Scientist: The target is an EthD domain-containing protein, and the binder is a nanobody of 118 residues.

Target sequence: MTVNATVLYPTEADATFDLDYYLKTHMPLVSKNWSKYGLKSWQVIQYQTAPDGSKPYNIGALLTWESADGLKNALAGEEAATVFGDVPNFSNKSPIFIAGDIVGTS

Starting binder: EVQLVESGGGLVQPGRSLTLSCAASGFLSKYFLYGWYRQAPGKQRELVAAISDGGINYADSVKGRFTISRDNAKNSIYLQMNSLRPEDTALYYCARTLGGIPPDYAVWGQGTQVTVSS

Structure prediction before any mutation:
Amino acid sequence: MTVNATVLYPTEADATFDLDYYLKTHMPLVSKNWSKYGLKSWQVIQYQTAPDGSKPYNIGALLTWESADGLKNALAGEEAATVFGDVPNFSNKSPIFIAGDIVGTS
Amino acid sequence: EVQLVESGGGLVQPGRSLTLSCAASGFLSKYFLYGWYRQAPGKQRELVAAISDGGINYADSVKGRFTISRDNAKNSIYLQMNSLRPEDTALYYCARTLGGIPPDYAVWGQGTQVTVSS
């Protein structure tokens, strides 16, 4: 069953995020290191402010994986050091991670 | 592949102390949560203590008696267990998890047995 891993970077007064680096360098690095584990695609979202004025997250990445085992193997693999080690090059805040089964698509 | 190896378990009398060690192959990362879990016979695996960049968390049953720490230079996580009680008897596992991700994505060690008995 395909799964999603979602990475969220918070909106905070002192948060910085280099979107150009993220798109041109980090996400290609992620694909290069994790495609062998079944990473199929990624989408990067720049969030908008909600009607109530809130914006809890600034940037999100939706990673679609062929299987739960693929995601598990990617997180356990040696390449994880390279992928997570790159985060300081574009974000001064730690991301939030969530994951789940993709139970419906159009 | 990252591996976690526990050591330091044993048979001890109530009121005594043990230190468990968990050696990680490769690296410790600030983005992961490292923790100790335990499973007594016939019970579900439960969190004992966890350490991450965001802080330290303890199960209520061990607060004030157990201390988790990490040594990044040695790629190791420790559990200092003081004032041990018979109910602390369990197989103790080290785990690396990613916060918000289910434990089925965790890396688990094989476990080290702690037995507290007179």

Where do they meet?

Colleague: At a largely nonpolar site. The target's helices contribute residues such as Leu71, Leu75 and Phe84, and a strand supplies Phe97, Ile98 and Ala99. The binder faces them with its CDR1 and CDR3 loops and a few framework residues. Numbering is sequential along each chain, not by an antibody scheme. Every structure and change in binding here is a prediction, not a measurement.

Scientist: Call the best design so far the reference. The first trial pairs Leu98Met with Asp104Phe in CDR3, where Leu98 rests on target Leu75 and Phe97, and Asp104 grazes target Lys72. What would you anticipate?

Colleague: A large decline in predicted binding. The variant has no reliable modelled placement, so contacts can't explain it, and neither replacement can be blamed alone.

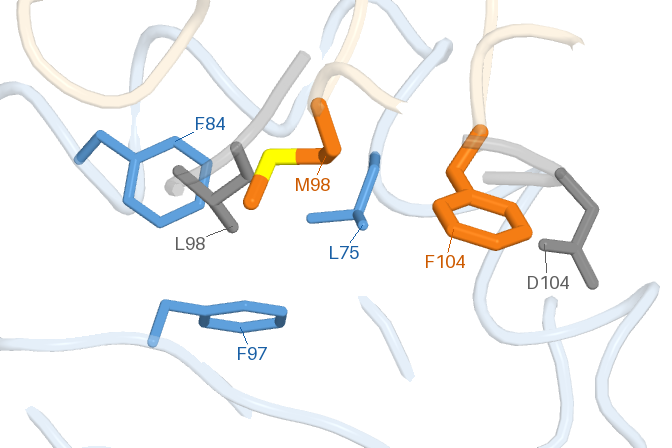
Leu98Met and Asp104Phe near target Leu75, Phe84 and Phe97, with old side chains gray, new ones orange and target residues blue. Here and below, any dashes link polar atoms that lie close in one sampled model; the discussion ignores those that don't recur across predictions.

Scientist: Tyr105 in CDR3 lies against target Ala68, Leu71 and Lys72. Is the Tyr105Asp variant going to bind worse?

Colleague: Yes, it's predicted to be far worse, with no dependable bound structure. A short, charged aspartate probably can't cover the helical surface that the ring does.

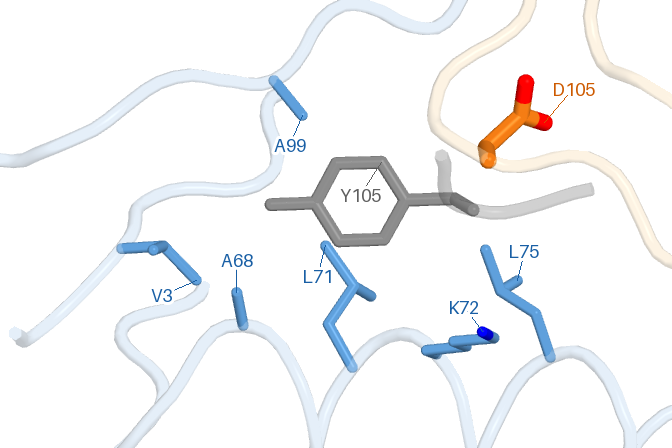
Tyr105Asp laid onto the reference pose, near target Ala68, Leu71 and Lys72.

Scientist: Ile101, also in CDR3, sits on the target strand at Phe97, Ile98 and Ala99. Is Ile101Leu an upgrade?

Colleague: Yes, it's a predicted upgrade and becomes the reference. Leucine touches the same residues, so the contacts don't explain the gain. Branching farther from the backbone may let it settle more comfortably on the strand.

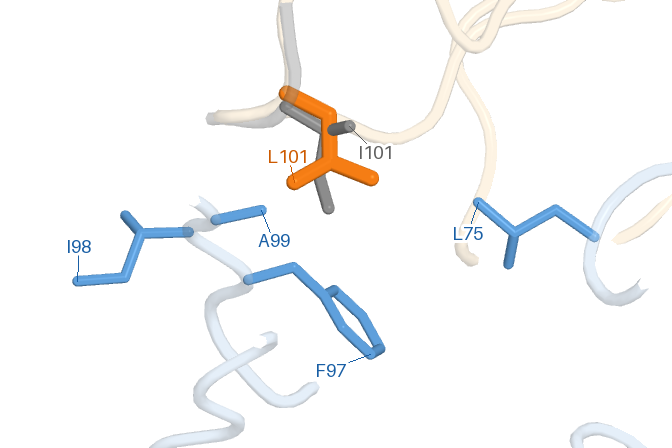
Ile101Leu beside target Leu75, Phe97, Ile98 and Ala99.

Scientist: Phe32 in CDR1 meets target Phe84, and binder Leu101 now lies on the strand. Were the binder to carry Phe32Trp and Leu101Ile, how would it fare?

Colleague: Likely far worse than the reference, and it can't be placed with confidence. Restoring isoleucine undoes the previous gain, and the bulkier tryptophan may also crowd target Phe84.

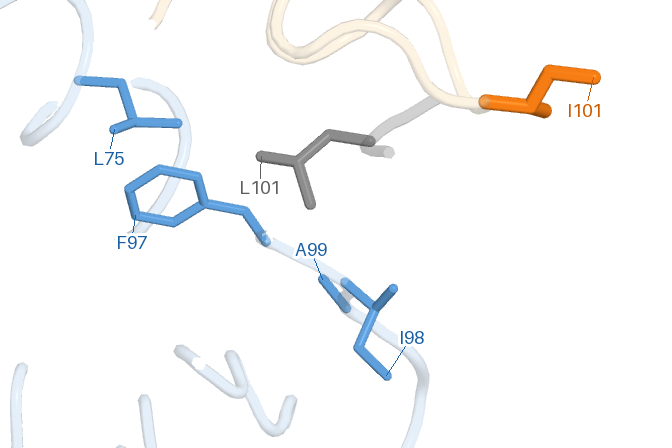
Leu101Ile laid onto the reference pose, near target Phe97, Ile98 and Ala99.

Scientist: If that same leucine on the strand were changed by Leu101Tyr, would binding get stronger?

Colleague: No, it's expected to weaken greatly, and no convincing complex emerges. The space beside target Phe97 may be too tight for a long, rigid ring.

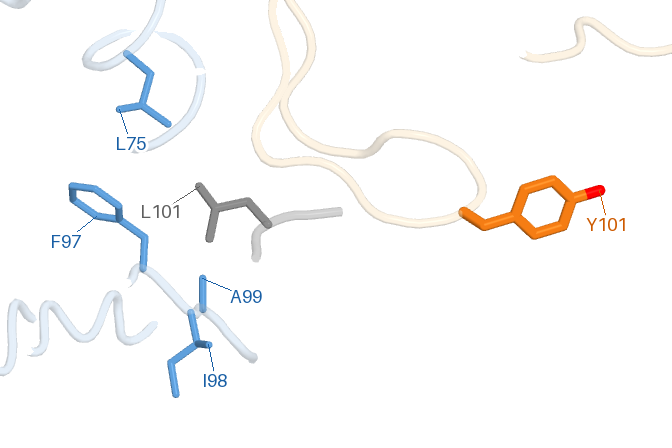
Leu101Tyr laid onto the reference pose, near target Phe97, Ile98 and Ala99.

Scientist: Tyr31 in CDR1 spans target Phe84, Val87, Ser94 and Pro95. Does Tyr31Leu make the association less stable?

Colleague: Yes, it's computed to be less stable. Leucine keeps target Phe84 and Ser94 but misses Val87 and Pro95. Elsewhere, binder Tyr105 takes over from Leu98 against target Leu75, and binder Glu1 gains contact with target Ala76. Leucine seems too small to bridge this patch of helix and loop fully.

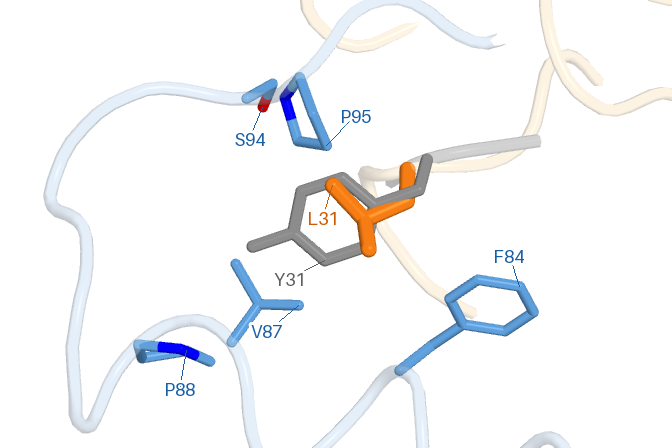
Tyr31Leu among target Phe84, Val87, Ser94 and Pro95.

Scientist: Take binder Tyr31 on that patch together with binder Tyr105, on target Ala68, Leu71 and Lys72. What would you anticipate from Tyr31Phe with Tyr105Leu?

Colleague: A large predicted decline. Phe31 retains the tyrosine's partners, while Leu105 keeps target Leu71 and Lys72 but loses Ala68. That suggests poorer coverage of the helix, though this trial can't separate the replacements.

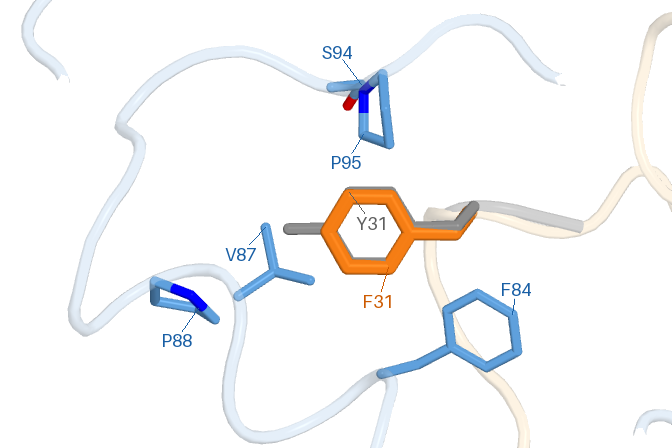
Tyr31Phe among target Phe84, Val87, Ser94 and Pro95.

Scientist: In CDR1, Ser29 only brushes target Phe84, and Leu33 makes no lasting contact. Is a variant with Ser29Asn and Leu33Ile going to bind worse?

Colleague: No, it's predicted to bind better, and both replacements join the reference. Asn29 lightly touches target Ala80, Ala81 and Phe84. Binder Phe27 leaves target Ala80 and Ala81, while binder Glu1 gains contact with target Ala76. The loop may sit more favorably, but neither replacement earns the credit alone.

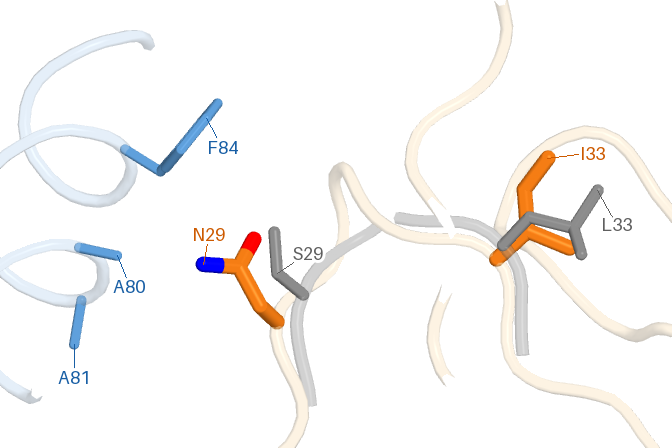
Ser29Asn and Leu33Ile with target Ala80, Ala81 and Phe84.

Scientist: Val107, at the end of CDR3, rests against target Ala76. Is Val107Phe an upgrade over the reference?

Colleague: No, it's a predicted downgrade. The ring reaches target Lys72 and Leu75 as well as Ala76, but binder Glu1 loses its contact with target Ala76 and its backbone hydrogen bond to target Glu78. The added bulk may displace the binder's N-terminus.

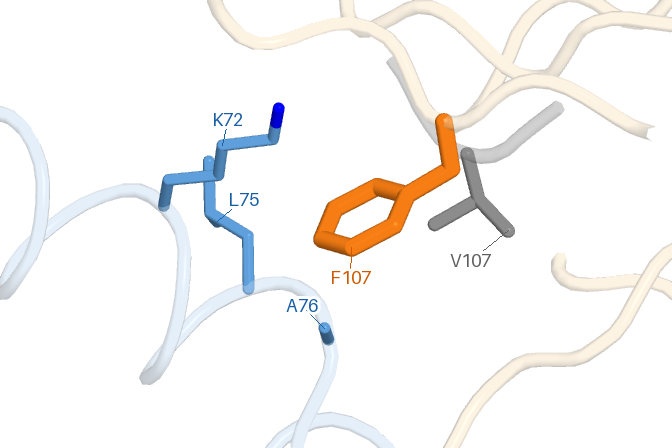
Val107Phe beside target Lys72, Leu75 and Ala76.

Scientist: Binder Leu98 touches both target Leu75 and Phe97. How would the binder fare with Leu98Arg?

Colleague: Likely far worse than the reference, with no trustworthy bound arrangement. Arginine would presumably bury a charge between nonpolar side chains, giving up water with nothing to compensate.

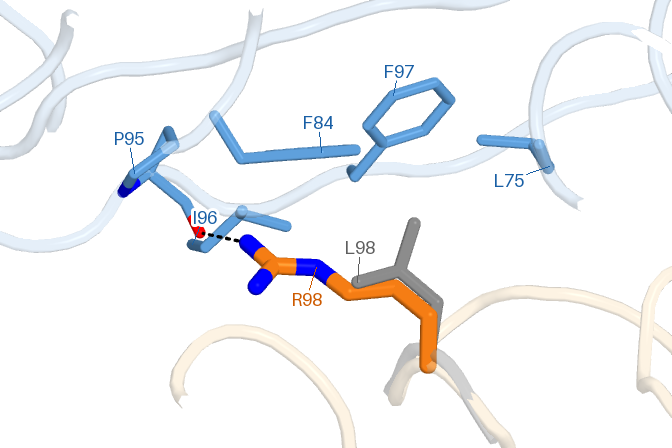
Leu98Arg near target Leu75, Phe84 and Phe97.

Scientist: Next along CDR3, Gly99 hardly reaches target Phe97. If the binder carried Gly99Asp, would binding get stronger?

Colleague: Yes, it's predicted to get stronger, so Asp99 enters the reference. It too only skims target Phe97, leaving the gain unexplained by contacts. Replacing a flexible glycine might steady the loop while the charge stays in water.

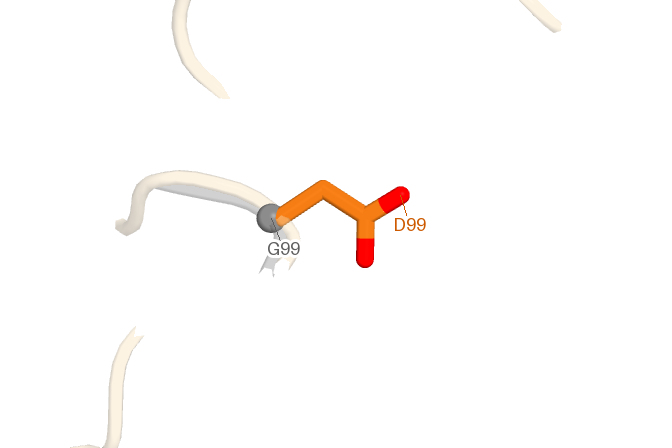
Gly99Asp, with no target residue close enough to be drawn.

Scientist: Back to binder Tyr105, against target Ala68, Leu71 and Lys72. Does Tyr105Trp make the association less stable?

Colleague: Yes, much less stable in the prediction. Tryptophan keeps target Ala68 and Leu71 but trades Lys72 for Ala99. The larger ring probably has to sit differently, so being aromatic appears insufficient here.

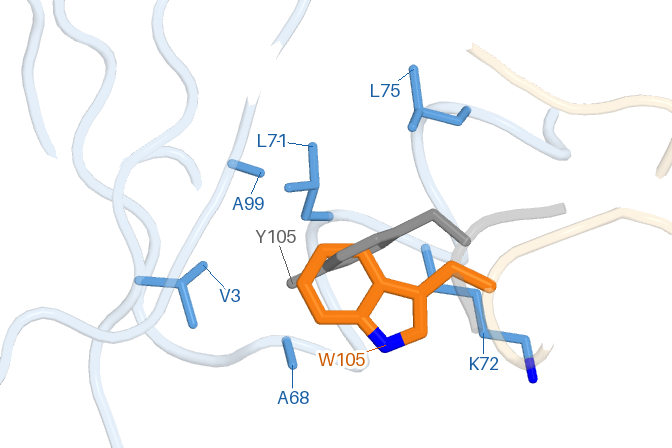
Tyr105Trp near target Ala68, Leu71, Lys72 and Ala99.

Scientist: Binder Phe32 contacts target Phe84, and Arg96 in CDR3 hydrogen-bonds to the backbone of target Leu75. What would you anticipate from Phe32His with Arg96Ile?

Colleague: A steep decline in predicted binding, without a reliable pose. Histidine is more polar than phenylalanine, and isoleucine's side chain can't donate that hydrogen bond. Either or both could be responsible.

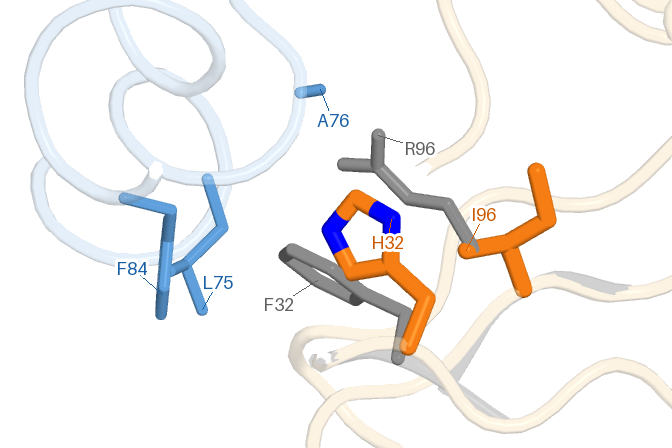
Phe32His and Arg96Ile laid onto the reference pose, near target Leu75, Ala76 and Phe84.

Scientist: Binder Val107 still sits on target Ala76. Is the Val107Pro variant going to bind worse?

Colleague: Yes, far worse by prediction. Proline still touches target Ala76, but binder Glu1 no longer does. Proline restricts the backbone and lacks an amide hydrogen, so it may distort the base of CDR3.

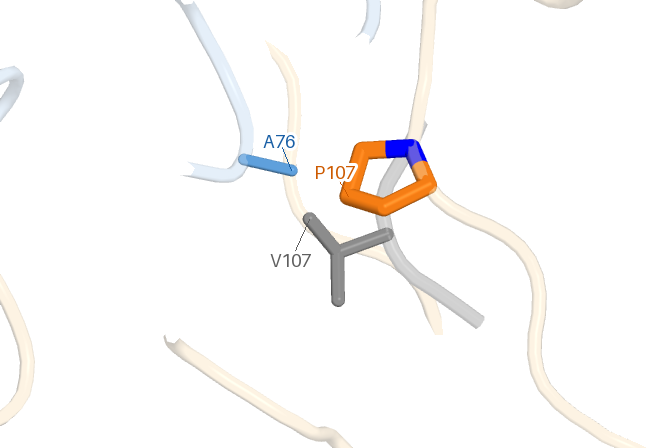
Val107Pro beside target Ala76.

Scientist: Binder Asn29 grazes target Ala80, Ala81 and Phe84. Is Asn29Arg an upgrade?

Colleague: No, it's computed to be a downgrade. Arginine finds no consistent partner, and binder Leu28 comes to rest on target Ala80 and Ala81. CDR1 seems to shift, and a compact side chain may suit this edge better.

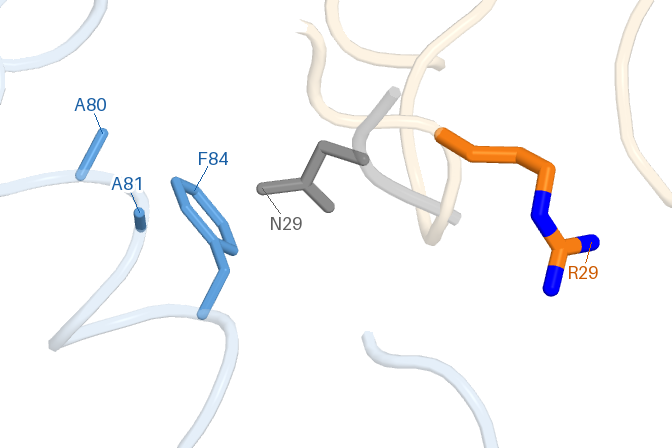
Asn29Arg with target Ala80, Ala81 and Phe84.

Scientist: Binder Tyr31 covers target Phe84, Val87, Ser94 and Pro95. Were the binder to carry Tyr31Phe alone, how would it fare?

Colleague: Likely worse than the reference. The ring keeps those partners, and binder Tyr105 gains target Leu75, but binder Glu1 loses its hydrogen bond to target Glu78. The hydroxyl appears to matter, though the contacts don't show why.

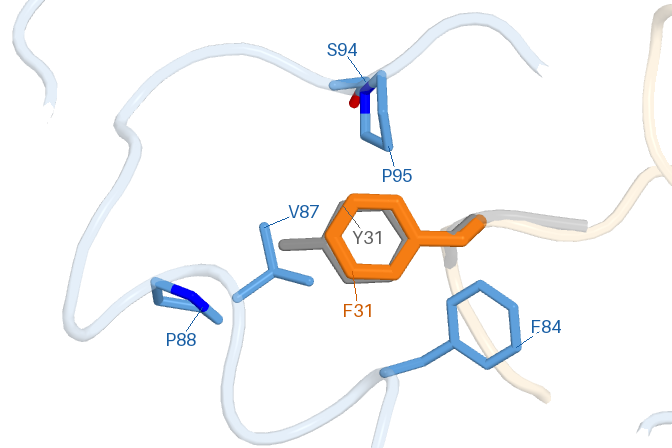
Tyr31Phe beside target Phe84, Val87, Ser94 and Pro95.

Scientist: Binder Leu101 lies along target Phe97, Ile98 and Ala99. Would Leu101Val make binding stronger?

Colleague: No, it's expected to weaken instead. Valine touches the same residues, while the bond from binder Glu1 to target Glu78 is lost. Like isoleucine, valine branches next to the backbone, which may fit this strand less snugly.

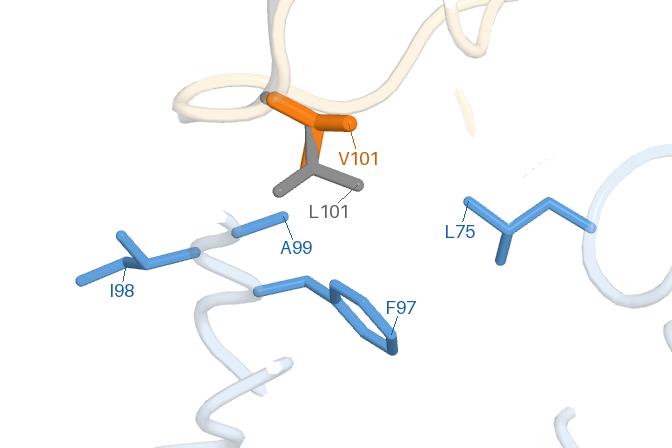
Leu101Val beside target Phe97, Ile98 and Ala99.

Scientist: Does Tyr105Leu alone, removing the ring that meets target Ala68, Leu71 and Lys72, make the association less stable?

Colleague: Yes, the modelled association is far less stable. Leu105 misses target Ala68, and binder Leu101 leaves target Ile98 and Ala99 for Leu75, which binder Leu98 releases. Binder Tyr31 picks up target Pro88. The tyrosine at 105 probably helps hold CDR3 in position, and its loss could account for much of the earlier decline alongside Tyr31Phe.

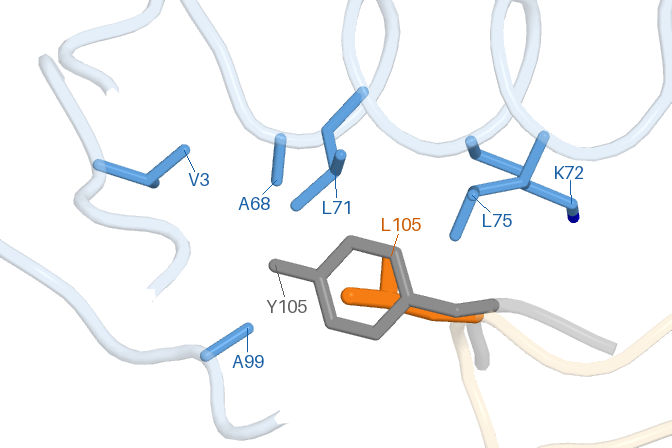
Tyr105Leu near target Ala68, Leu71, Lys72 and Leu75.

Scientist: Binder Tyr31 spans the patch around target Phe84, while binder Asp104 just brushes target Lys72. What would you anticipate from Tyr31Phe with Asp104Trp?

Colleague: A decline in predicted binding. Phe31 keeps the same partners. Trp104 lies against target Ala68, Asp69 and Lys72, with a backbone hydrogen bond to that lysine, and binder Tyr105 gains target Leu75. Tyr31Phe is also unfavorable alone, so the added contacts apparently fail to make up for it.

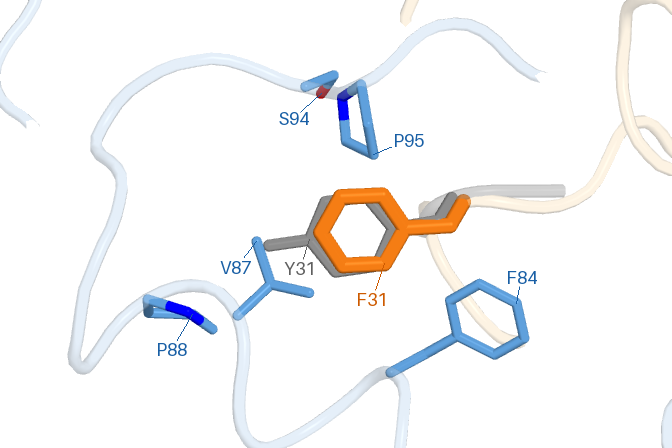
Tyr31Phe near target Phe84, Val87, Ser94 and Pro95.

Scientist: Which design ranks best overall?

Colleague: The one carrying Ser29Asn, Leu33Ile, Gly99Asp and Ile101Leu. It's predicted to bind far better than the start, with a confidently modelled interface.

Final binder: EVQLVESGGGLVQPGRSLTLSCAASGFLNKYFIYGWYRQAPGKQRELVAAISDGGINYADSVKGRFTISRDNAKNSIYLQMNSLRPEDTALYYCARTLDGLPPDYAVWGQGTQVTVSS

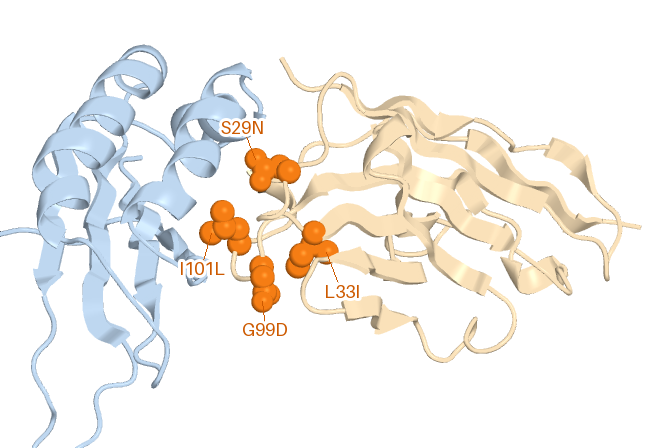
The whole final complex, with the target pale blue, the binder pale orange and side chains that differ from the start as orange spheres.

Scientist: So what does this target want from a binder?

Colleague: The predictions favor closely fitted, mostly nonpolar packing. That means tyrosine at binder position 105 against target Ala68, Leu71 and Lys72, and tyrosine at binder position 31 across target Phe84, Val87, Ser94 and Pro95. Binder Leu98 links target Leu75, Phe84 and Phe97, and at binder position 101 leucine suits the strand better than isoleucine, valine or tyrosine.

Around that core, they favor a small valine at binder position 107, near where binder Glu1 and Val2 hydrogen-bond to target Glu78 and Ala76. Binder Phe32 and Arg96 look worth keeping, though neither is replaced alone. At the binder's margins, they favor Asp99, and Asn29 together with Ile33, despite little direct contact.

They disfavor arginine at binder positions 29 and 98, aspartate, leucine or tryptophan at 105, and proline or phenylalanine at 107. A bigger side chain that touches more of the target doesn't necessarily improve predicted binding.